Student: The target is UPF0235 protein CMN55_05465 from Sneathiella: MTLPVRRGAAGAFLDIRLTPGAAQNRIEEIFMDGDGRVRLKVKVTAIPEKGKANEALVKLLAKSLKCGKGRIEVAAGKLDRNKTVLVLGDPAETEIDIKKWLETV

The starting antibody Fv, with its heavy (HC) and light (LC) chains each numbered sequentially, is: VH: QVQLLESGGGLVQPGRSLRLSCAASGFTLDDYNMHWVRQPPGKGLEWVSGSFAGSNFAVYADSVKGRFTISRDSAKNSLHLQMNSLRVEDTALYYCAKVGGDTDEPGSGITAFGIWGQGTMVTVSS VL: AIRMTQSPSSLSASVGDRVTITCRASQSISESLNWYQQKPGKAPNLLIYAASDRPSGVPSRFSGSGSGTDFTLTISSLQPEDFATYYCQQSWDYPRTFGGGTKVEIK

Structure prediction before any mutation:
């Protein structure tokens, strides 16, 4: 299965399916969506209003990646469960780091 | 009240240096992504550089990469732009910009420039 | 870098007119498109973010739409204080890039 990560100009893009209002904050498995796109499933306890779910997503990813929250931007899907985040850094190095990280979740 | 105040502009000859400062009040600068945006007289907006909360990684426009350095001073709650090897085409009004508006939390997912200073003018002329 | 093409570069309109400004990206940027208003001698102000979201305090006559590559800012009933230059800007990737601007003049 291909990985939900690709190189950008200032880091790497990571494709996410976010489930808000879940019982716990968890980074789960990679899956293929009905549109054929591969995504990382993520659950957060935060409710899906006024950016709270996005804040929780950014915090959870930053903690798991062991990086500052400012390195993680929600590039698309602000009001959508299917999101794209940009993880900032050297593009090639960041893509490699995320691929390795995905093996651990 | 959230405010940004730029300073350090002036008239300089090509090849010289200037250091711009952006004083932040009403919020902790280190919690937010911060950017420099410039506007040559009578022209449009051009993004210059970005600095990201909790990270030493910075990004630059190709036209300034290697010459400009963005940095933060946590003690002064300020953002800086060191501009070396200045060129005539660097002539512009330089704005400091905060990602998100007054009430947006860090990490909210907003990427737009919600708060701007009034700018400091840099003129590079022989 | 993602090129943003804004149209028209200028326009003149009467108070009460419906005004439409367009912005086209050189690649898909999803909905990651912001609009700024800049009045003469002033800093830009955020008008619309995420293609269609209006910050608190922005009048409801301003609306944004679009996704992918084609985006529109609409002023439903132009007011005298809307004389300004409008810029689109993508926040999908770096470098951040702006459109060339649209100067709106009141007849």

Tutor: Every structure here is predicted, and every effect comes from comparing computed interfaces rather than from measurement.

Student: The first step changes LC aspartate 93 to phenylalanine. This CDR-L3 aspartate rests against target Phe13. Is the variant predicted to bind worse?

Tutor: Yes, worse. The new ring finds no lasting contact, so an aromatic neighbour evidently doesn't guarantee stacking.

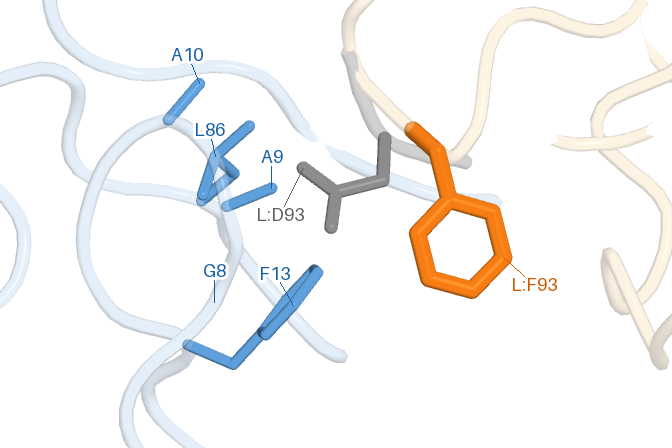
LC aspartate 93 to phenylalanine near target Ala9, Ala10 and Phe13, with the old side chain gray, the new one orange and target residues blue. The close-ups each come from a single predicted structure, whose polar contacts are dashed; only those that persist from model to model count as bonds in the text.

Student: In CDR-L1, LC Glu31 hydrogen-bonds to the backbone of target Gly77 and Lys78. Is glutamate 31 to tyrosine expected to increase affinity?

Tutor: No; little change is expected, and we keep glutamate. Tyrosine has no steady hold on the target, suggesting that glutamate's bonds add little overall.

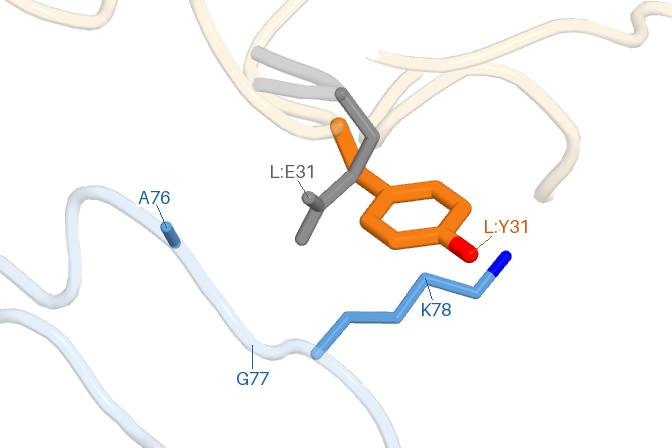
LC glutamate 31 to tyrosine, with target Ala76, Gly77 and Lys78.

Student: LC Arg96 in CDR-L3 forms a salt bridge with target Glu73. Tighter or looser predicted binding after arginine 96 to valine?

Tutor: Much looser, and the antibody can no longer be placed reliably. Valine is short and neutral, so it probably leaves Glu73 without an important charge partner.

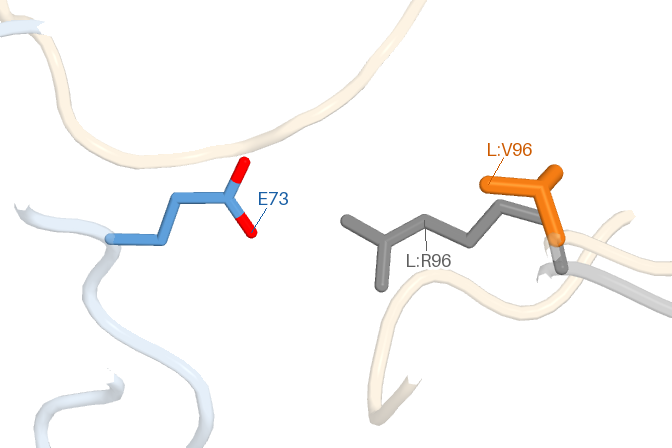
LC arginine 96 to valine, with target Glu73.

Student: HC Ser55 in CDR-H2 lies against target Arg71. Does serine 55 to glycine render the binder less effective in the predictions?

Tutor: No; about equally effective, so serine stays. The contact disappears and seems to matter little.

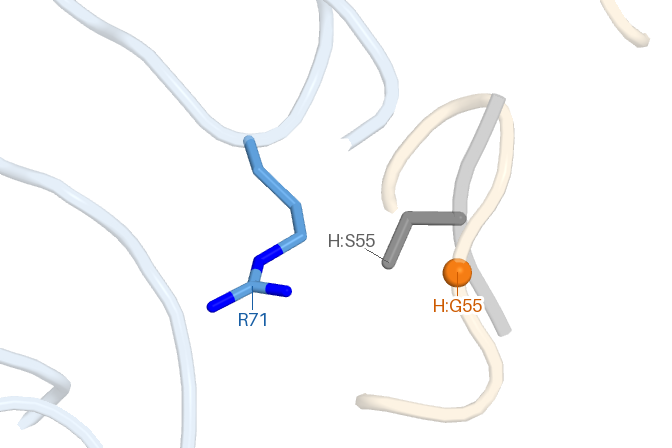
HC serine 55 to glycine, with target Arg71.

Student: LC Ser32 in CDR-L1 hydrogen-bonds to the backbone of target Ala75. Is the serine 32 to phenylalanine variant predicted to bind worse?

Tutor: Yes, far worse, with no trustworthy arrangement of the complex. The ring cannot replace that bond and is probably too bulky so close to the target's strand.

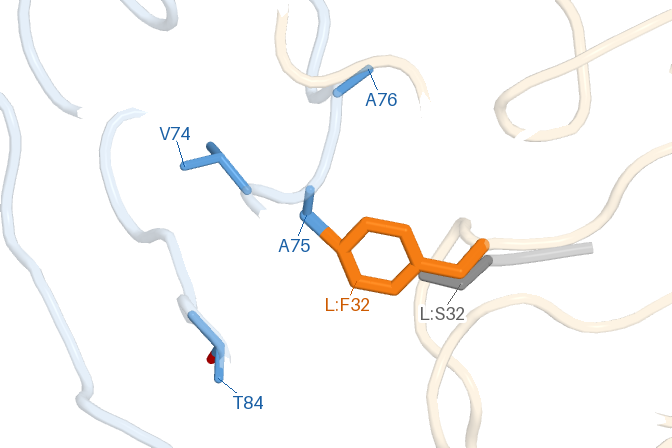
LC serine 32 to phenylalanine, with target Val74, Ala75 and Ala76.

Student: Back to HC Ser55, beside target Arg71. Is serine 55 to arginine expected to increase affinity?

Tutor: No; a decrease is expected. It still touches Arg71, but brings like charges together. Since glycine is tolerated, repulsion is a likelier cause than losing serine.

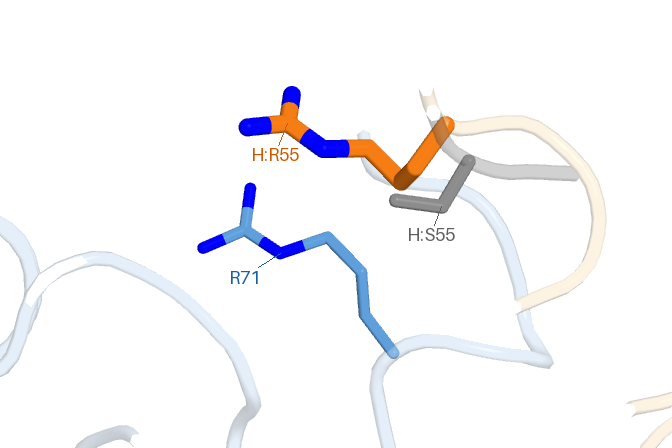
HC serine 55 to arginine, with target Arg71.

Student: LC Asp93 still sits against target Phe13. Tighter or looser predicted binding after aspartate 93 to leucine?

Tutor: Looser. Leucine only grazes Phe13, while LC Glu31 loses its bond to target Gly77 and LC Trp92 leaves target Thr84. Both hydrophobic replacements fare worse, so this spot may prefer a small polar group.

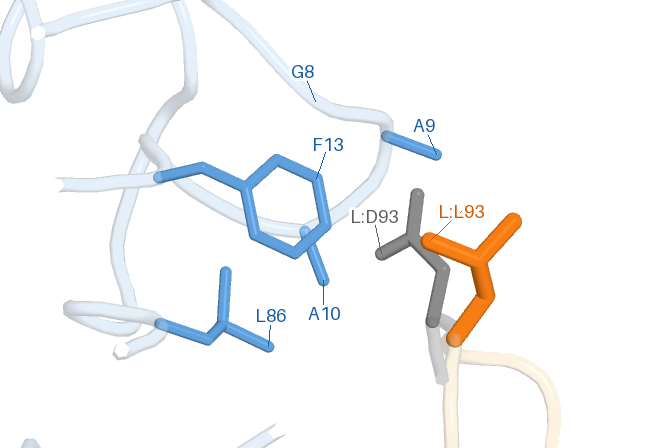
LC aspartate 93 to leucine, with target Ala9, Ala10 and Phe13.

Student: Does LC serine 32 to glutamine, replacing the serine bonded to target Ala75, make the modelled binder less effective?

Tutor: Yes, less effective. Glutamine bonds to the backbone of target Val74 instead and leans on Ala75. LC Glu31 gains packing against target Lys78, but LC Trp92 loses Thr84. As with phenylalanine, space seems to be short.

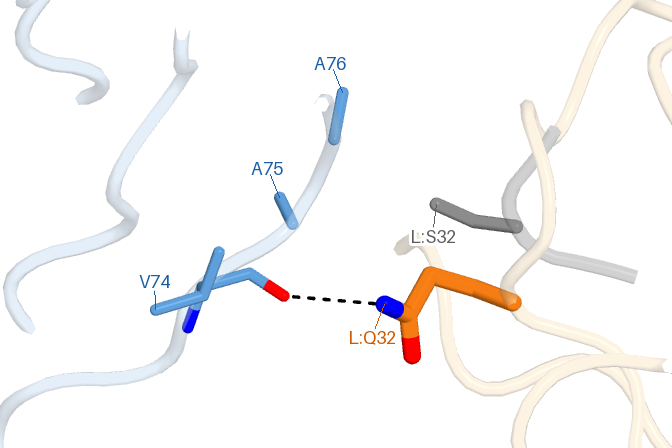
LC serine 32 to glutamine, with target Val74, Ala75 and Ala76.

Student: LC Trp92 in CDR-L3 spreads over target Phe13, Ala75, Ala76 and Thr84. Is the tryptophan 92 to leucine variant predicted to bind worse?

Tutor: No, better, and it becomes the running best. Leucine keeps just the Ala75 contact, so the contacts don't explain the gain. Perhaps a smaller hydrophobic group fits more comfortably.

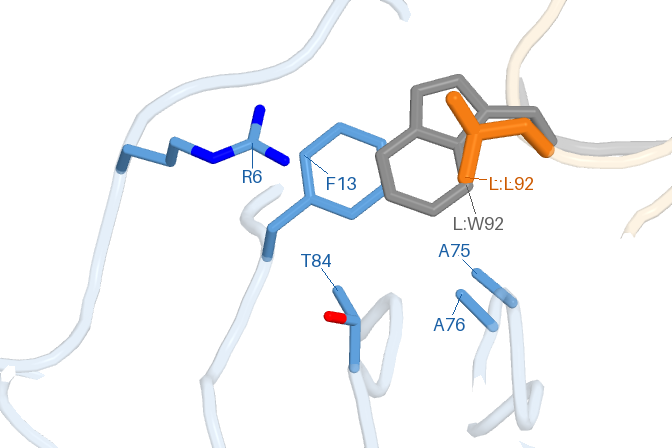
LC tryptophan 92 to leucine, with target Phe13, Ala75, Ala76 and Thr84.

Student: In that design, LC Glu31 touches target Ala76 and bonds to the backbone of Gly77 and Lys78. Is glutamate 31 to aspartate expected to increase affinity?

Tutor: Yes, an increase is expected, and this joins LC Leu92 in the running best. Aspartate keeps the bonds and nestles against Gly77. Being shorter, it may make them with less loss of flexibility.

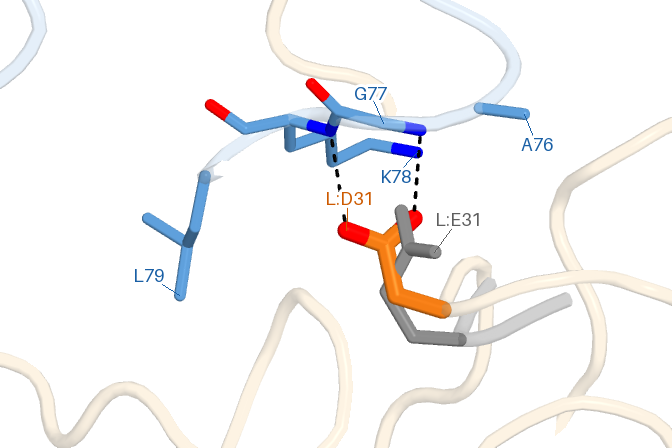
LC glutamate 31 to aspartate, with target Ala76, Gly77 and Lys78.

Student: LC Tyr94 in CDR-L3 contacts target Ala10, Glu73, Leu86 and Leu88, and hydrogen-bonds to Glu73. Tighter or looser predicted binding after tyrosine 94 to isoleucine?

Tutor: Much looser. Isoleucine reaches only target Ala9. The HC contacts rearrange too: its Asn33 trades target Gly70 for a bond to Glu73, and its Phe57 and Ser108 lose target Leu88 and Glu55 respectively. Tyrosine likely suits this site by covering hydrophobic surface while offering Glu73 a hydroxyl.

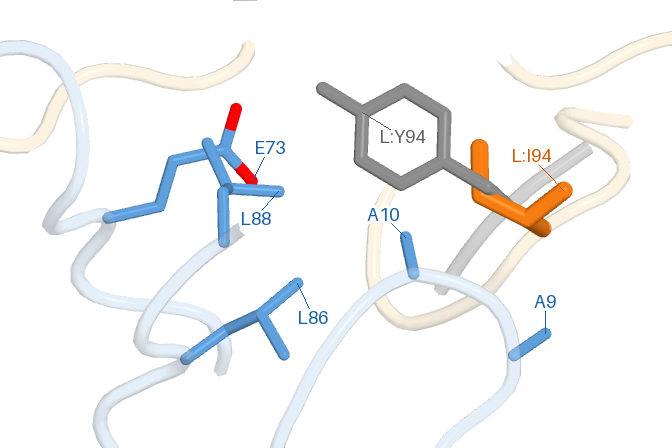
LC tyrosine 94 to isoleucine, with target Ala9, Ala10, Glu73, Leu86 and Leu88.

Student: LC Asp31 holds the backbone of target Gly77 and Lys78. Does aspartate 31 to proline leave the binder less effective in the predictions?

Tutor: Yes, far less effective. Proline touches target Ala76 without those bonds, and the backbone bond between HC Gly109 and target Val74 also goes. Tyrosine lacked this position's bonds at little cost, so proline's rigidity may also be distorting the loop.

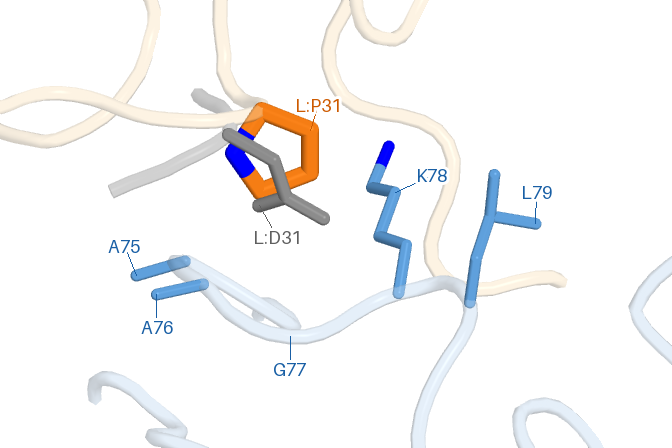
LC aspartate 31 to proline, with target Ala76, Gly77 and Lys78.

Student: LC Leu92 rests on target Ala75. Is the leucine 92 to aspartate variant predicted to bind worse?

Tutor: Yes, far worse. Aspartate hardly reaches target Phe13 or Ala75, and this nonpolar patch probably cannot repay it for shedding water.

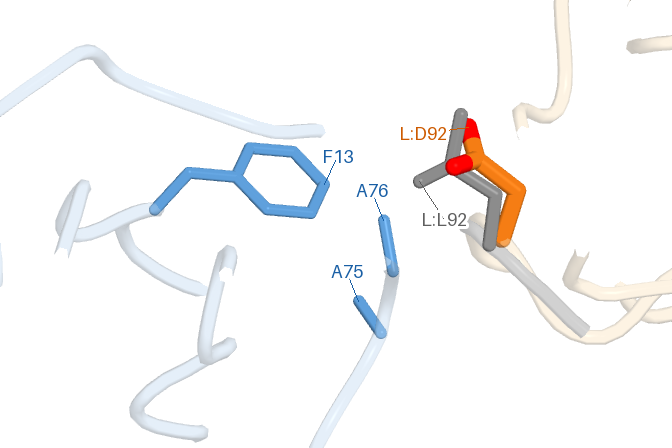
LC leucine 92 to aspartate, with target Phe13, Ala75 and Ala76.

Student: At that same contact with target Ala75, is LC leucine 92 to isoleucine expected to increase affinity?

Tutor: No; essentially no change is expected, so leucine stays. Isoleucine touches Ala75 and Ala76, and LC Ser30 and Asp31 add contacts along target Ala76 to Lys78. Either medium-sized hydrophobic residue seems adequate.

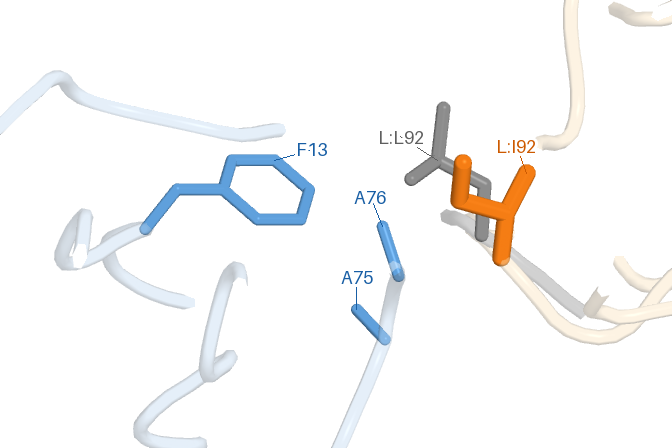
LC leucine 92 to isoleucine, with target Phe13, Ala75 and Ala76.

Student: HC Phe52 in CDR-H2 presses against target Leu88. Tighter or looser predicted binding after phenylalanine 52 to alanine?

Tutor: Tighter, and alanine is carried into the running best. It only brushes target Gly70, Arg71 and Leu88, while LC Asp93 gains contact with target Ala9. Removing the ring may let the surfaces settle together, though the contacts alone don't establish that.

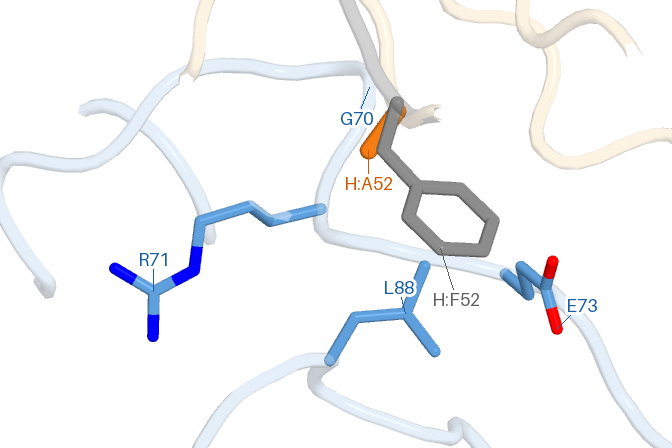
HC phenylalanine 52 to alanine, with target Gly70, Arg71 and Leu88.

Student: Given that light touch on target Gly70, Arg71 and Leu88, does HC alanine 52 to lysine make the modelled binder less effective?

Tutor: Yes, less effective. Lysine contacts Gly70 and Leu88 and forms a salt bridge with target Glu73, but the antibody shifts. Despite new hydrogen bonds elsewhere, HC Asn33 loses Gly70 and HC Ser55 loses Arg71. Bulk here seems to cost more than the bridge returns.

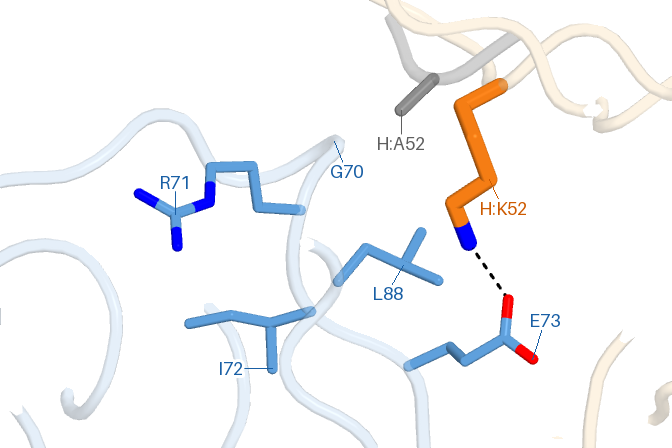
HC alanine 52 to lysine, with target Gly70, Arg71, Glu73 and Leu88.

Student: HC Gly107 in CDR-H3 skims target Glu55, Val58 and Lys69. Is the glycine 107 to tyrosine variant predicted to bind worse?

Tutor: No, about equally, and glycine stays. The ring lies against target Lys69 and Gly70, so there appears to be room but little to gain.

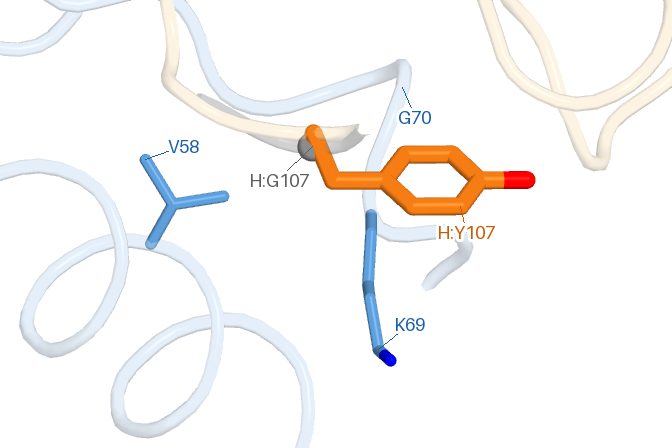
HC glycine 107 to tyrosine, with target Val58, Lys69 and Gly70.

Student: Which design is best overall?

Tutor: The one combining LC tryptophan 92 to leucine, LC glutamate 31 to aspartate and HC phenylalanine 52 to alanine. It is predicted to bind far better than the start, with a confidently modelled interface: VH: QVQLLESGGGLVQPGRSLRLSCAASGFTLDDYNMHWVRQPPGKGLEWVSGSAAGSNFAVYADSVKGRFTISRDSAKNSLHLQMNSLRVEDTALYYCAKVGGDTDEPGSGITAFGIWGQGTMVTVSS VL: AIRMTQSPSSLSASVGDRVTITCRASQSISDSLNWYQQKPGKAPNLLIYAASDRPSGVPSRFSGSGSGTDFTLTISSLQPEDFATYYCQQSLDYPRTFGGGTKVEIK

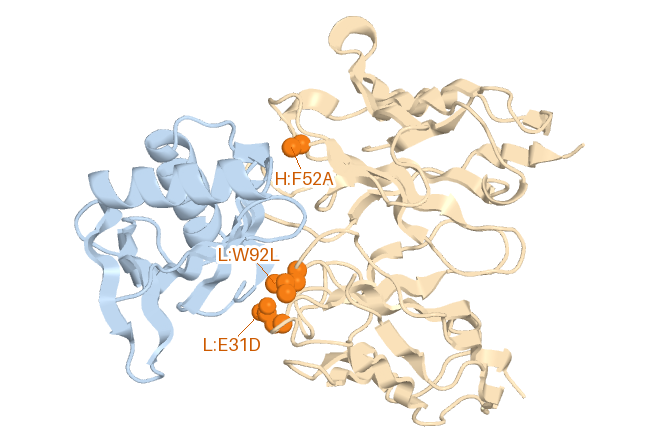
The final complex, with the target pale blue, the binder pale orange and the changed side chains as orange spheres.

Student: What does this target want from a binder?

Tutor: The predictions favor LC Arg96 and Tyr94 meeting target Glu73 with a positive charge and a hydroxyl, while the tyrosine ring covers target Leu86 and Leu88. Along the target backbone from Ala75 to Lys78, they favor short hydrogen-bonding side chains, LC Ser32 and Asp31. They also favor leucine or isoleucine at LC 92 against target Ala75, aspartate at LC 93 and a small residue at HC 52.

They disfavor bulk at LC 32 and HC 52, proline at LC 31, a negative charge at LC 92, large hydrophobic groups at LC 93, and a positive charge at HC 55 facing target Arg71. Every retained change makes a side chain smaller, so fit appears to matter more here than added contact.